# Recognizing a hydrophobic patch with a basic rim

A surface that mixes exposed hydrophobic side chains, loop backbone and positive charge poses a chemical problem: a binder must cover the greasy parts without stranding the polar groups among them. The site considered here, on a nucleotide-diphospho-sugar transferase domain-containing protein from Cyanophyceae, has tryptophans and leucines on loops and strands, with lysines and arginines alongside. All structures and binding outcomes below come from computational prediction, not from experiment.

Target sequence: MNNLEFGIITPSYAPDFERCKLLSWSIQNFISPAVTHYIIVDARDLPLFRQLKSPNTEIIAVESMLPWWIQRLPLVKNGWLSLKTVFIRNWLLQQIVKLAVAQHINKDIFVFVDSDVTFIRPFNLQSFVREDQTRLFRVPNQYNREFVTKYPRFEKWRQTASNLLGINQSKLPTSGYVGNIITWRHDNLLKLYEHIEKVSGRGWMKTICGSLHLSEYILYGIFVDQVLQDKSGHYYDSERICHEYWSNKSMSDQQLQKFFAETLPEDKAVMISAKAGITPQRYQQLLLVD

Starting minibinder: NDGDEEYAKELIKLFKEFAEFEKIFDKLKKKLKKAFKKSGGGNNPEKKKKYKKLMKALQIAQDRVDKKFEKKFKKIKKKYKERQ

In silico complex, binder last:
Amino acid sequence: MNNLEFGIITPSYAPDFERCKLLSWSIQNFISPAVTHYIIVDARDLPLFRQLKSPNTEIIAVESMLPWWIQRLPLVKNGWLSLKTVFIRNWLLQQIVKLAVAQHINKDIFVFVDSDVTFIRPFNLQSFVREDQTRLFRVPNQYNREFVTKYPRFEKWRQTASNLLGINQSKLPTSGYVGNIITWRHDNLLKLYEHIEKVSGRGWMKTICGSLHLSEYILYGIFVDQVLQDKSGHYYDSERICHEYWSNKSMSDQQLQKFFAETLPEDKAVMISAKAGITPQRYQQLLLVD
Amino acid sequence: NDGDEEYAKELIKLFKEFAEFEKIFDKLKKKLKKAFKKSGGGNNPEKKKKYKKLMKALQIAQDRVDKKFEKKFKKIKKKYKERQ
């Protein structure tokens, strides 16, 4: 019980390889070698990503996590064929893969870290556990009336979660659950599958494949908050441990230096959005000054 | 190229046929749920047990259709691999 096993989960793809390589380097330097890093990519990208394989880094094909009825077609680069829709976009498939990890990876706690995150300090992942309860990032009252009016897609994500979970929309929490380092429990994912199947009368993956407005982090967060409650094995934490740049605008070298100078002692990682178009080579030497 | 196009056409045709069976199962499950609610089944343990039994039987039938289509898919994929 006191030595829960962690797996770090990173879905990735060829355009993000250099970012994923920097993430992999930072895990090797700052995270215990007892923690396994699982990099999940399309089978066609395996030759590229196998360069990152090590005793504690495994490369998994997305196709090994999918049923026979989800298939990539020849001549279709960015899509998948499925039962619920003829075409599934890659963004939904990545969410399905994150939800499916409990069926394929035998770890107690999954730590979701995208390719554009880089650890900057030694970080003991056991610090996510307090008295056998696991951290879940939660921001109280994030989805207030003003936020939902400005960003209506978040309301669609909450509505989708309510439908999948069979929850009255009037009882949905206003808390946010989206962040850059997210911890989920293996046993809660198994319970989530069962719950979705009980509500829908269908397999959980078939049920989700029809969704247009899904956020896996919001779905899991609401499930913990409203269905499992005290039985979830989570404690909530609103403290951020990642220094983030979410803009799609590039940064000058001076702006990058300022960004890294603004890290706080509690920051264990940085995130520079891939949408900003900044290659890791422009800032990786700044990671070494601390 | 010609093998890739034929494979894609065969898969699309298979998945469209499979999707029609999925629509039928969805419709049948919906009708069963509606009849259960109309009968006041939630307040009657015997009706609740019968509902669960019928839903399970429907799921078993759906699983059989899944297996049949998986076999058809495997044949199509094998034919495609042989042409490569």
């Amino acid at each position: 019980m006191n030595n829960l096993e962690f797996g770090i989960i990173t879905p990735s793809y060829a355009p993000d390889f250099e970012r994923c390589k920097l993430l992999s380097w930072s895990i090797q330097n700052f995270i215990s070698p007892a923690v396994t890093h699982y990099i999940i990519v399309d089978a066609r990208d395996l030759p590229l990503f196998r360069q990152l394989k090590s005793p504690n880094t495994e490369i998994i094909a997305v196709e090994s996590m999918l049923p026979w009825w989800i298939q990539r077609l020849p001549l279709v680069k960015n899509g998948w064929l499925s039962l619920k829709t003829v075409f599934i976009r890659n963004w939904l498939l990545q969410q399905i893969v994150k939800l499916a990890v409990a069926q394929h990876i035998n770890k107690d706690i999954f730590v979701f870290v995208d390719s554009d995150v880089t650890f900057i300090r030694p970080f003991n992942l056991q610090s996510f556990v307090r008295e056998d309860q696991t951290r879940l990032f939660r921001v109280p009252n994030q989805y207030n009336r003003e936020f939902v009016t400005k960003y209506p897609r978040f309301e669609k994500w909450r509505q989708t979660a309510s439908n999948l979970l069979g929850i009255n929309q009037s009882k949905l929490p206003t808390s946010g659950y989206v962040g850059n380092i997210i911890t989920w429990r293996h046993d809660n994912l198994l319970k989530l599958y069962e719950h979705i199947e009980k509500v829908s009368g269908r397999g959980w993956m078939k049920t989700i494949c029809g969704s247009l407005h899904l956020s896996e982090y919001i779905l899991y967060g609401i499930f913990v908050d409203q269905v499992l409650q005290d039985k979830s094995g989570h404690y909530y934490d609103s403290e951020r441990i990642c220094h983030e740049y979410w803009s799609n605008k590039s940064m000058s070298d001076q702006q990058l230096q300022k960004f890294f100078a603004e890290t706080l002692p509690e920051d264990k990682a940085v995130m520079i959005s891939a949408k900003a178009g900044i290659t890791p080579q422009r800032y990786q030497q700044l990671l070494l000054v601390d | 190229n010609d093998g890739d196009e034929e494979y894609a056409k065969e898969l699309i045709k298979l998945f469209k046929e499979f999707a029609e069976f999925e629509k039928i199962f969805d419709k049948l499950k919906k009708k069963l749920k509606k009849a259960f609610k109309k009968s006041g089944g939630g307040n009657n343990p015997e009706k609740k047990k019968k509902y669960k039994k019928l839903m399970k039987a429907l799921q078993i039938a759906q699983d059989r259709v899944d297996k049949k289509f998986e076999k058809k898919f495997k044949k199509i994929k094998k034919k495609y691999k042989e042409r490569q």

The 84-residue binder meets the target with two helices. Helix 1 runs from the target's Leu73–Leu75 loop, past Trp68, Trp69 and Leu83, to Arg202 and Lys206, while helix 2 mainly covers Trp68. Each step applies one or more swaps to the baseline, the best design so far.

## Around the tryptophans and the Leu73–Leu75 loop

Step 1, E22Q+F73Y, is predicted to destabilize the complex. In the baseline, Glu22 on helix 1 touches target Leu83 and forms a salt bridge with Lys206, while Phe73 on helix 2 lies against target Trp68 and Gln71. Losing the charge or adding a hydroxyl could be responsible, but the variant yields no reliable model to inspect.

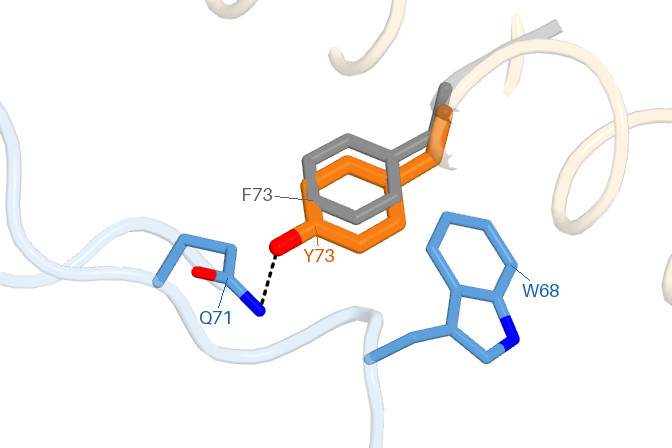
F73Y beside target Trp68 and Gln71, with the old side chain in gray, the new one in orange and target residues in blue. Here and below, any dashes link polar atoms that lie close in one sampled model; the text goes by what most predictions agree on, which may be fewer bonds.

Step 2 makes D4N+L11F on helix 1, and the predicted complex is less stable. Binder Asp4 rests on target Pro74, whereas asparagine only grazes Leu75. At position 11, the ring trades leucine's contact with target Leu73 for Gln71, Pro74 and Leu81. The effects of the two swaps cannot be separated, and neither is kept.

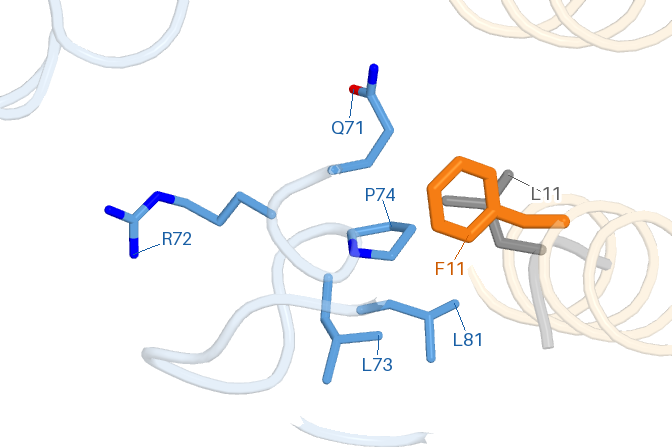
L11F among target Gln71, Leu73, Pro74 and Leu81.

In step 3, E70P is predicted to destabilize the complex. Both glutamate and proline touch target Trp68, so the cost probably lies within helix 2: proline lacks the backbone NH that helical hydrogen bonding requires.

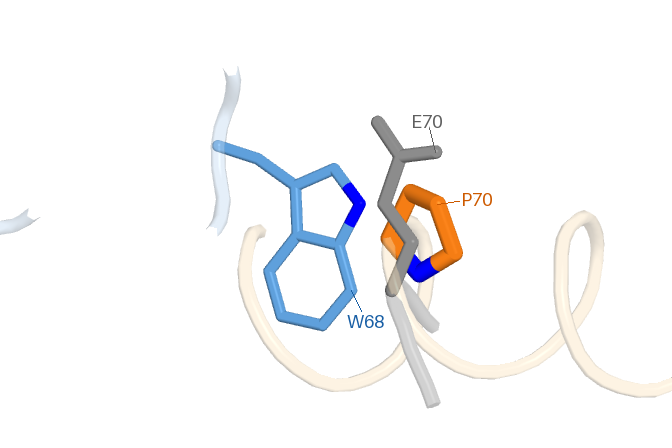
E70P next to target Trp68.

Step 4, D4F+F15W, brings a large predicted destabilization. Binder Phe15 sits among target Trp68, Trp69, Leu81 and Ser82, where a bigger ring may not fit, and the other swap replaces the aspartate on target Pro74. The variant cannot be placed with confidence, so crowding remains a conjecture.

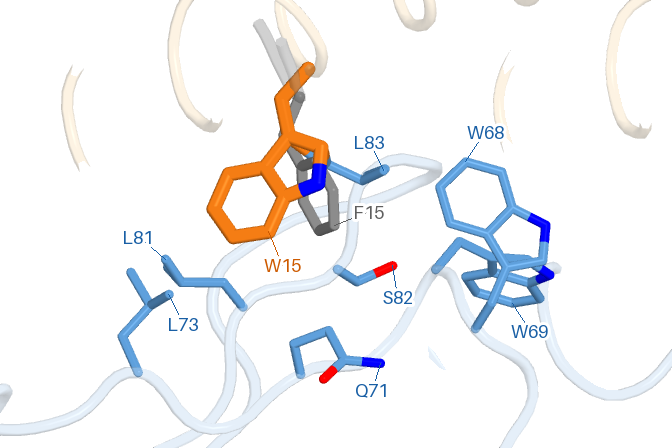
F15W with target Trp68, Trp69, Leu81, Ser82 and their neighbors.

With F69L, step 5 leaves predicted stability about the same. Leucine on helix 2 meets target Trp68 as phenylalanine does, suggesting that this contact needs no aromatic ring. The baseline keeps phenylalanine.

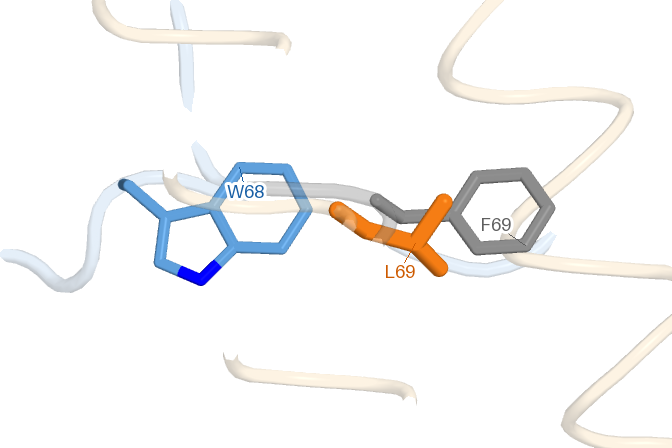
F69L beside target Trp68.

Step 6, Q59F, is predicted neither to stabilize nor to destabilize the complex appreciably. Neither side chain makes a lasting target contact from this part of helix 2, so the added hydrophobic surface apparently has nothing to cover. The swap is not adopted.

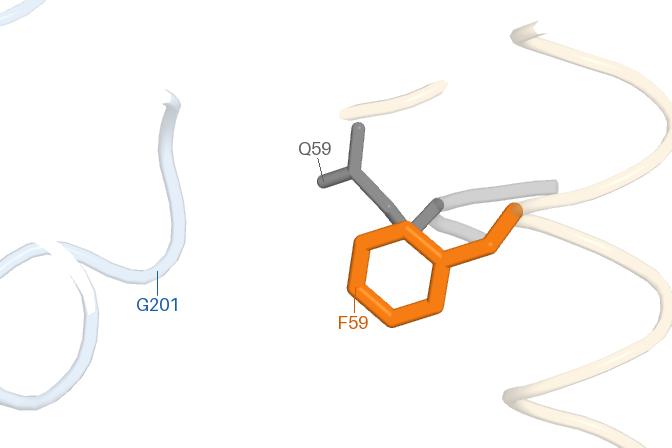
Q59F shown with target Gly201.

Step 7 combines F18Y+E70Q and is predicted to destabilize the complex severely. Binder Phe18, on helix 1, nestles against target Trp68, Trp69 and Leu83, and binder Glu70 also meets Trp68. A hydroxyl may be costly to bury in such nonpolar surroundings, but with two swaps and no dependable structure, the cause stays open.

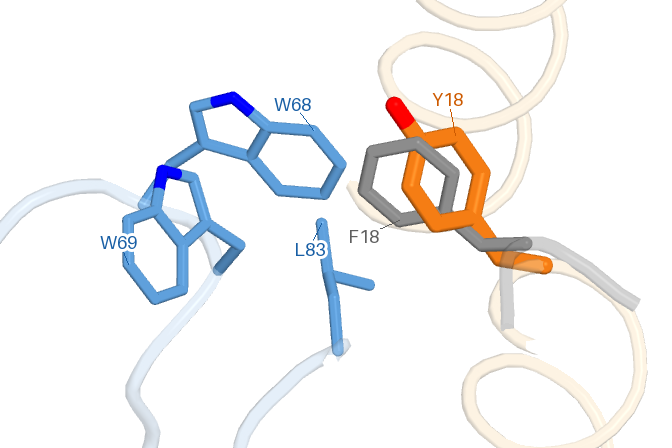
F18Y among target Trp68, Trp69 and Leu83.

E5D, in step 8, lowers the predicted stability of the complex. Binder Glu5, near the start of helix 1, only brushes target Leu75, and the variant has no well-defined binding mode. The contacts do not explain the loss, though aspartate's weaker preference for helices may contribute.

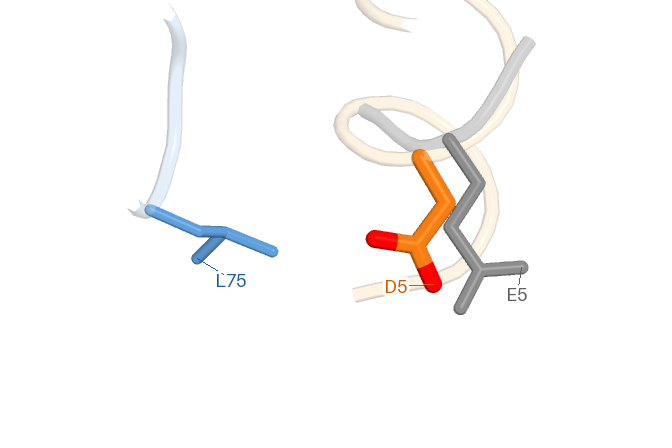
E5D near target Leu75.

Step 9 tests L11Y, which is predicted to destabilize the complex. Tyrosine keeps leucine's contact with target Leu73, adds Trp68, Gln71 and Leu81, and hydrogen-bonds to the backbone of Trp69. Meanwhile, binder Phe15 loses both target tryptophans. The new ring seems to gain its contacts at a neighbor's expense, and the starting design remains the baseline.

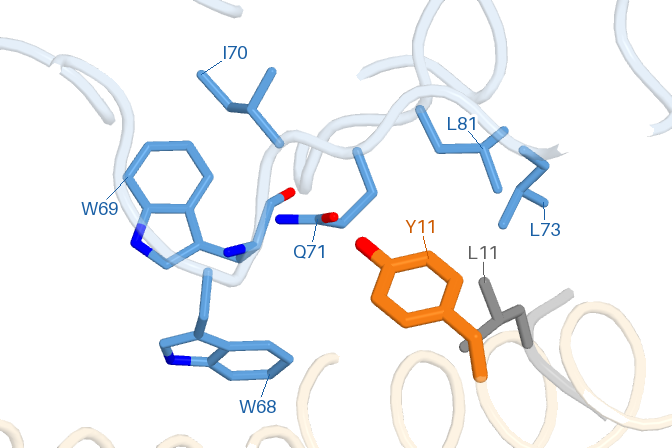
L11Y with target Trp68, Trp69, Gln71, Leu73 and Leu81.

## Helix 1 along Leu75 and Leu83

Step 10 tests A8Q+A19G, which is predicted to stabilize the complex. Binder Ala8 scarcely reaches target Leu73, but glutamine lies along Leu73, Pro74 and Leu75 and hydrogen-bonds to the Leu75 backbone. Position 19 only skims target Leu83 before and after. The contacts point to glutamine's reach and amide, although no variant isolates it. Both swaps enter the baseline.

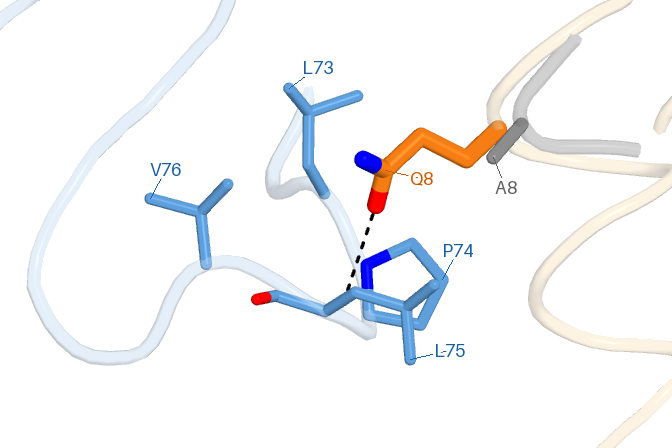
A8Q beside target Leu73, Pro74, Leu75 and Val76.

In step 11, F15Q is predicted to stabilize the complex greatly. The phenylalanine touches target Trp68, Trp69, Gln71, Leu81 and Ser82. Glutamine retains only Leu81 of these, adds Leu83, and hydrogen-bonds to the backbone of Thr85, as a phenyl ring cannot.

The change spreads. Binder Tyr7 gains a hydrogen bond to target Gln71, and binder Phe18 and Glu22 now meet target Lys84. Binder Leu11 leaves target Gln71 and Leu81, and Phe18 leaves target Trp69. The helix appears to settle into a different fit, which may matter as much as the amide itself. This design becomes the baseline.

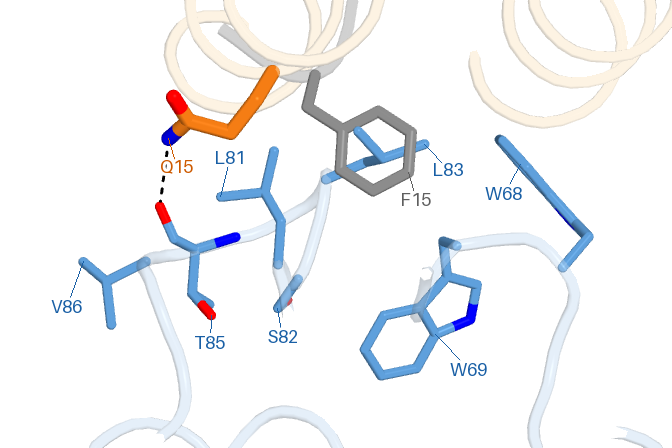
F15Q with target Trp68, Trp69, Leu81, Leu83 and Thr85.

## Between Trp68 and Lys84

Step 12, E70D, is predicted to destabilize the complex sharply. Aspartate keeps the charge and still touches target Trp68, so the contacts offer no clear explanation. The shorter side chain may cover the indole less well or weaken helix 2.

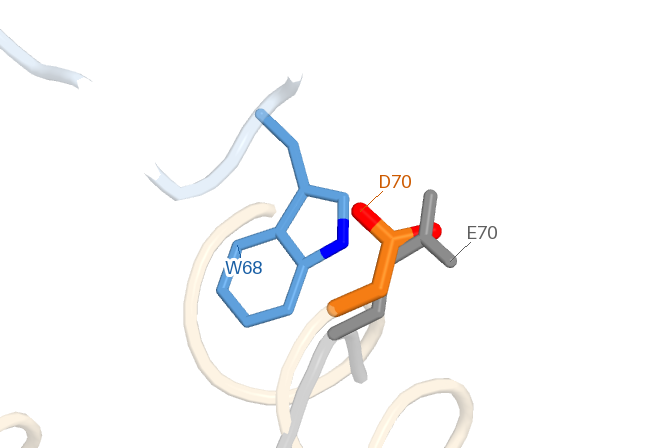
E70D next to target Trp68.

For F18S+D66Y, step 13, the prediction is a large destabilization. Serine hydrogen-bonds to the backbone of target Leu83 but gives up the ring's packing against Trp68 and Lys84. On helix 2, Asp66 by now pairs with target Lys84, having started on Lys206; tyrosine touches both lysines but cannot form a salt bridge.

Binder Leu14 gains target Leu83, yet binder Glu5, Tyr7 and Asp26 lose their respective links to target Leu75, Gln71 and Lys206. Either swap could drive this widespread loosening.

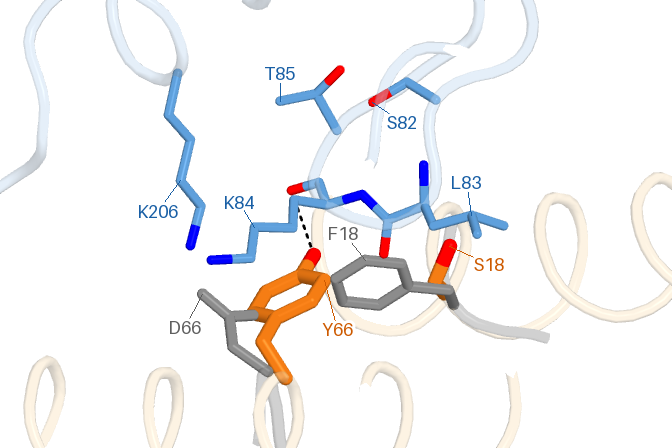
F18S+D66Y, with the old binder laid onto the new pose, near target Leu83, Lys84 and Lys206.

Step 14 pairs F18Y+E70M and is predicted to destabilize the complex. Methionine preserves the contact with target Trp68. Tyrosine holds target Leu83 and Lys84 but loses Trp68, and the hydrogen bond from binder Tyr7 to target Gln71 disappears. Together with steps 7 and 13, this suggests a preference for phenylalanine at position 18, although that position is never changed alone.

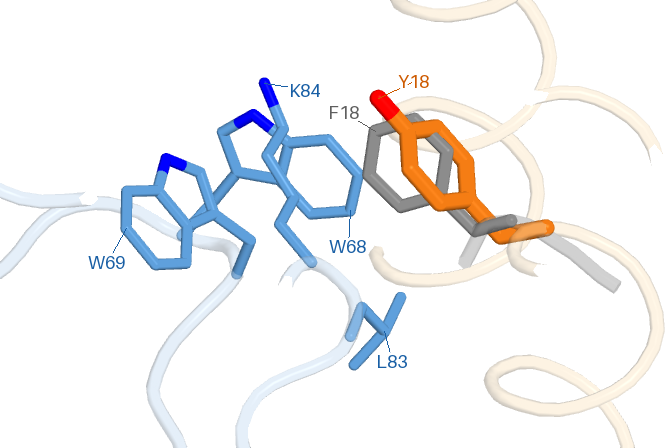
F18Y among target Trp68, Trp69, Leu83 and Lys84.

## The two ends of the interface

Step 15 applies K30D+D66E to the baseline from step 11 and is predicted to stabilize the complex. Lys30 on helix 1 has no steady partner, whereas aspartate forms a salt bridge with target Arg202. Glutamate at position 66 keeps the bridge to target Lys84 and, being one methylene longer, also reaches Trp68. Either swap or both may supply the gain, and both are carried forward.

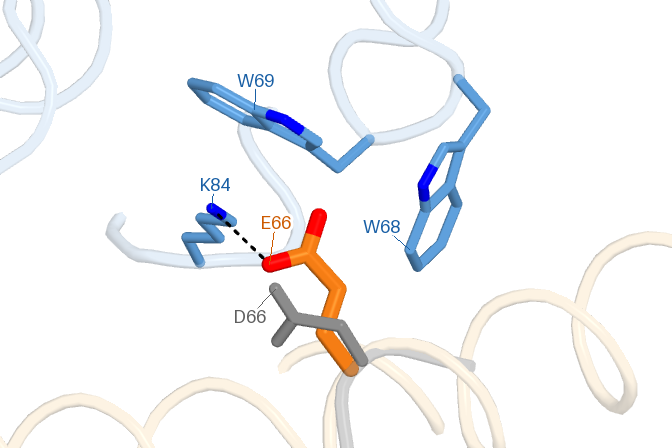
D66E with target Trp68, Trp69 and Lys84.

In step 16, E5L makes no appreciable difference to predicted stability. Glutamate and leucine both rest against target Leu75, so extra hydrophobicity seems to earn little at this edge. Glutamate stays.

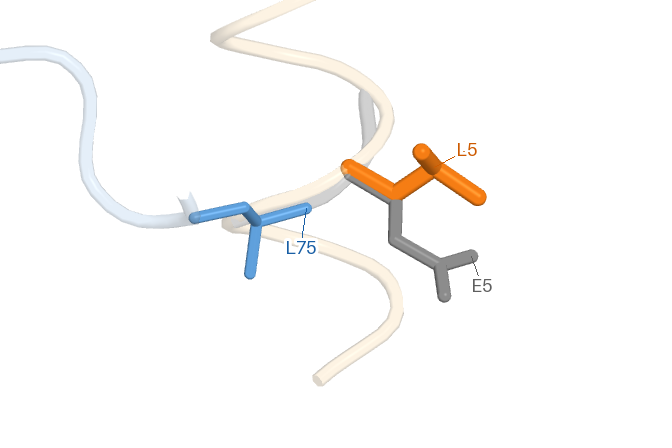
E5L beside target Leu75.

Step 17, D26N, is predicted to destabilize the complex strongly. Asp26 on helix 1 forms salt bridges with both target Arg202 and Lys206. Asparagine still touches Arg202 and hydrogen-bonds to it, but both bridges vanish, and binder Glu22 loses its packing against Lys206. Since aspartate and asparagine are nearly the same size, charge is the likely cause.

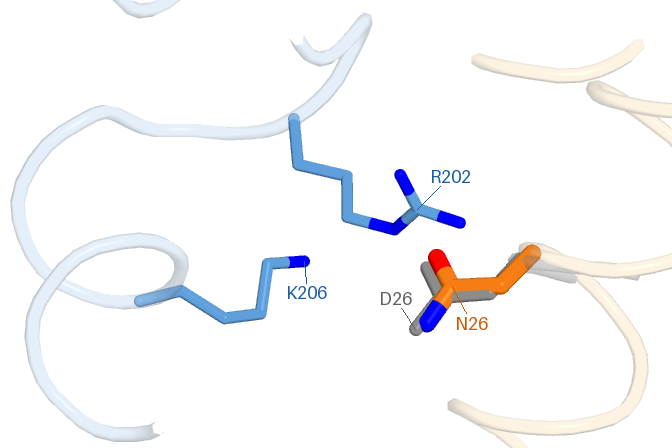
D26N near target Arg202 and Lys206.

## The interface as a whole

The best design is the baseline from step 15, carrying A8Q+F15Q+A19G+K30D+D66E. Its interface is modelled with confidence, and its complex is predicted to be far more stable than the starting one.

Final sequence: NDGDEEYQKELIKLQKEFGEFEKIFDKLKDKLKKAFKKSGGGNNPEKKKKYKKLMKALQIAQDRVEKKFEKKFKKIKKKYKERQ

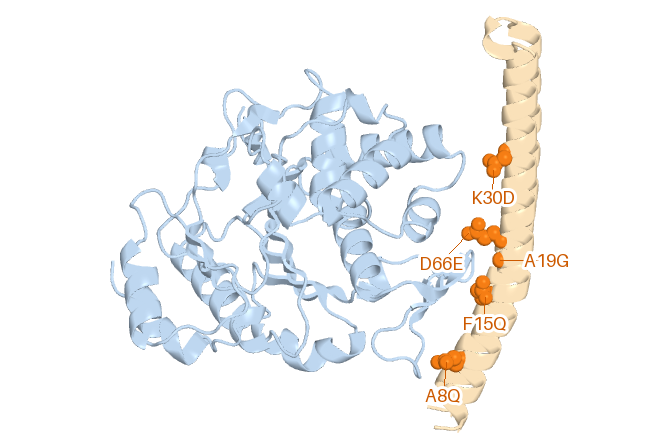
The whole final complex, with the target in pale blue, the binder in pale orange and side chains that differ from the start as orange spheres.

The predictions favor three kinds of recognition. Along the target's loops, they favor glutamine at binder position 15 and probably at 8, where it covers leucines while bonding to backbone, with binder Tyr7 bonding to target Gln71. Around target Trp68, they favor keeping binder Phe18 and Phe73, together with long side chains such as glutamate at 66 and 70. At the basic rim, they favor acids: binder Asp26 most clearly, accompanied by Glu22, Asp30 and Glu66, facing target Lys84, Arg202 and Lys206.

They disfavor neutralizing position 26 and placing proline or aspartate at 70, or aspartate at 5. On evidence drawn largely from paired swaps, they also disfavor aromatic rings at 11, tryptophan at 15 and replacing Phe18. Added hydrophobicity at 5 or 59 brings no predicted benefit. Despite its greasy appearance, the site is best served in these models by side chains that combine packing with a matching hydrogen bond or charge.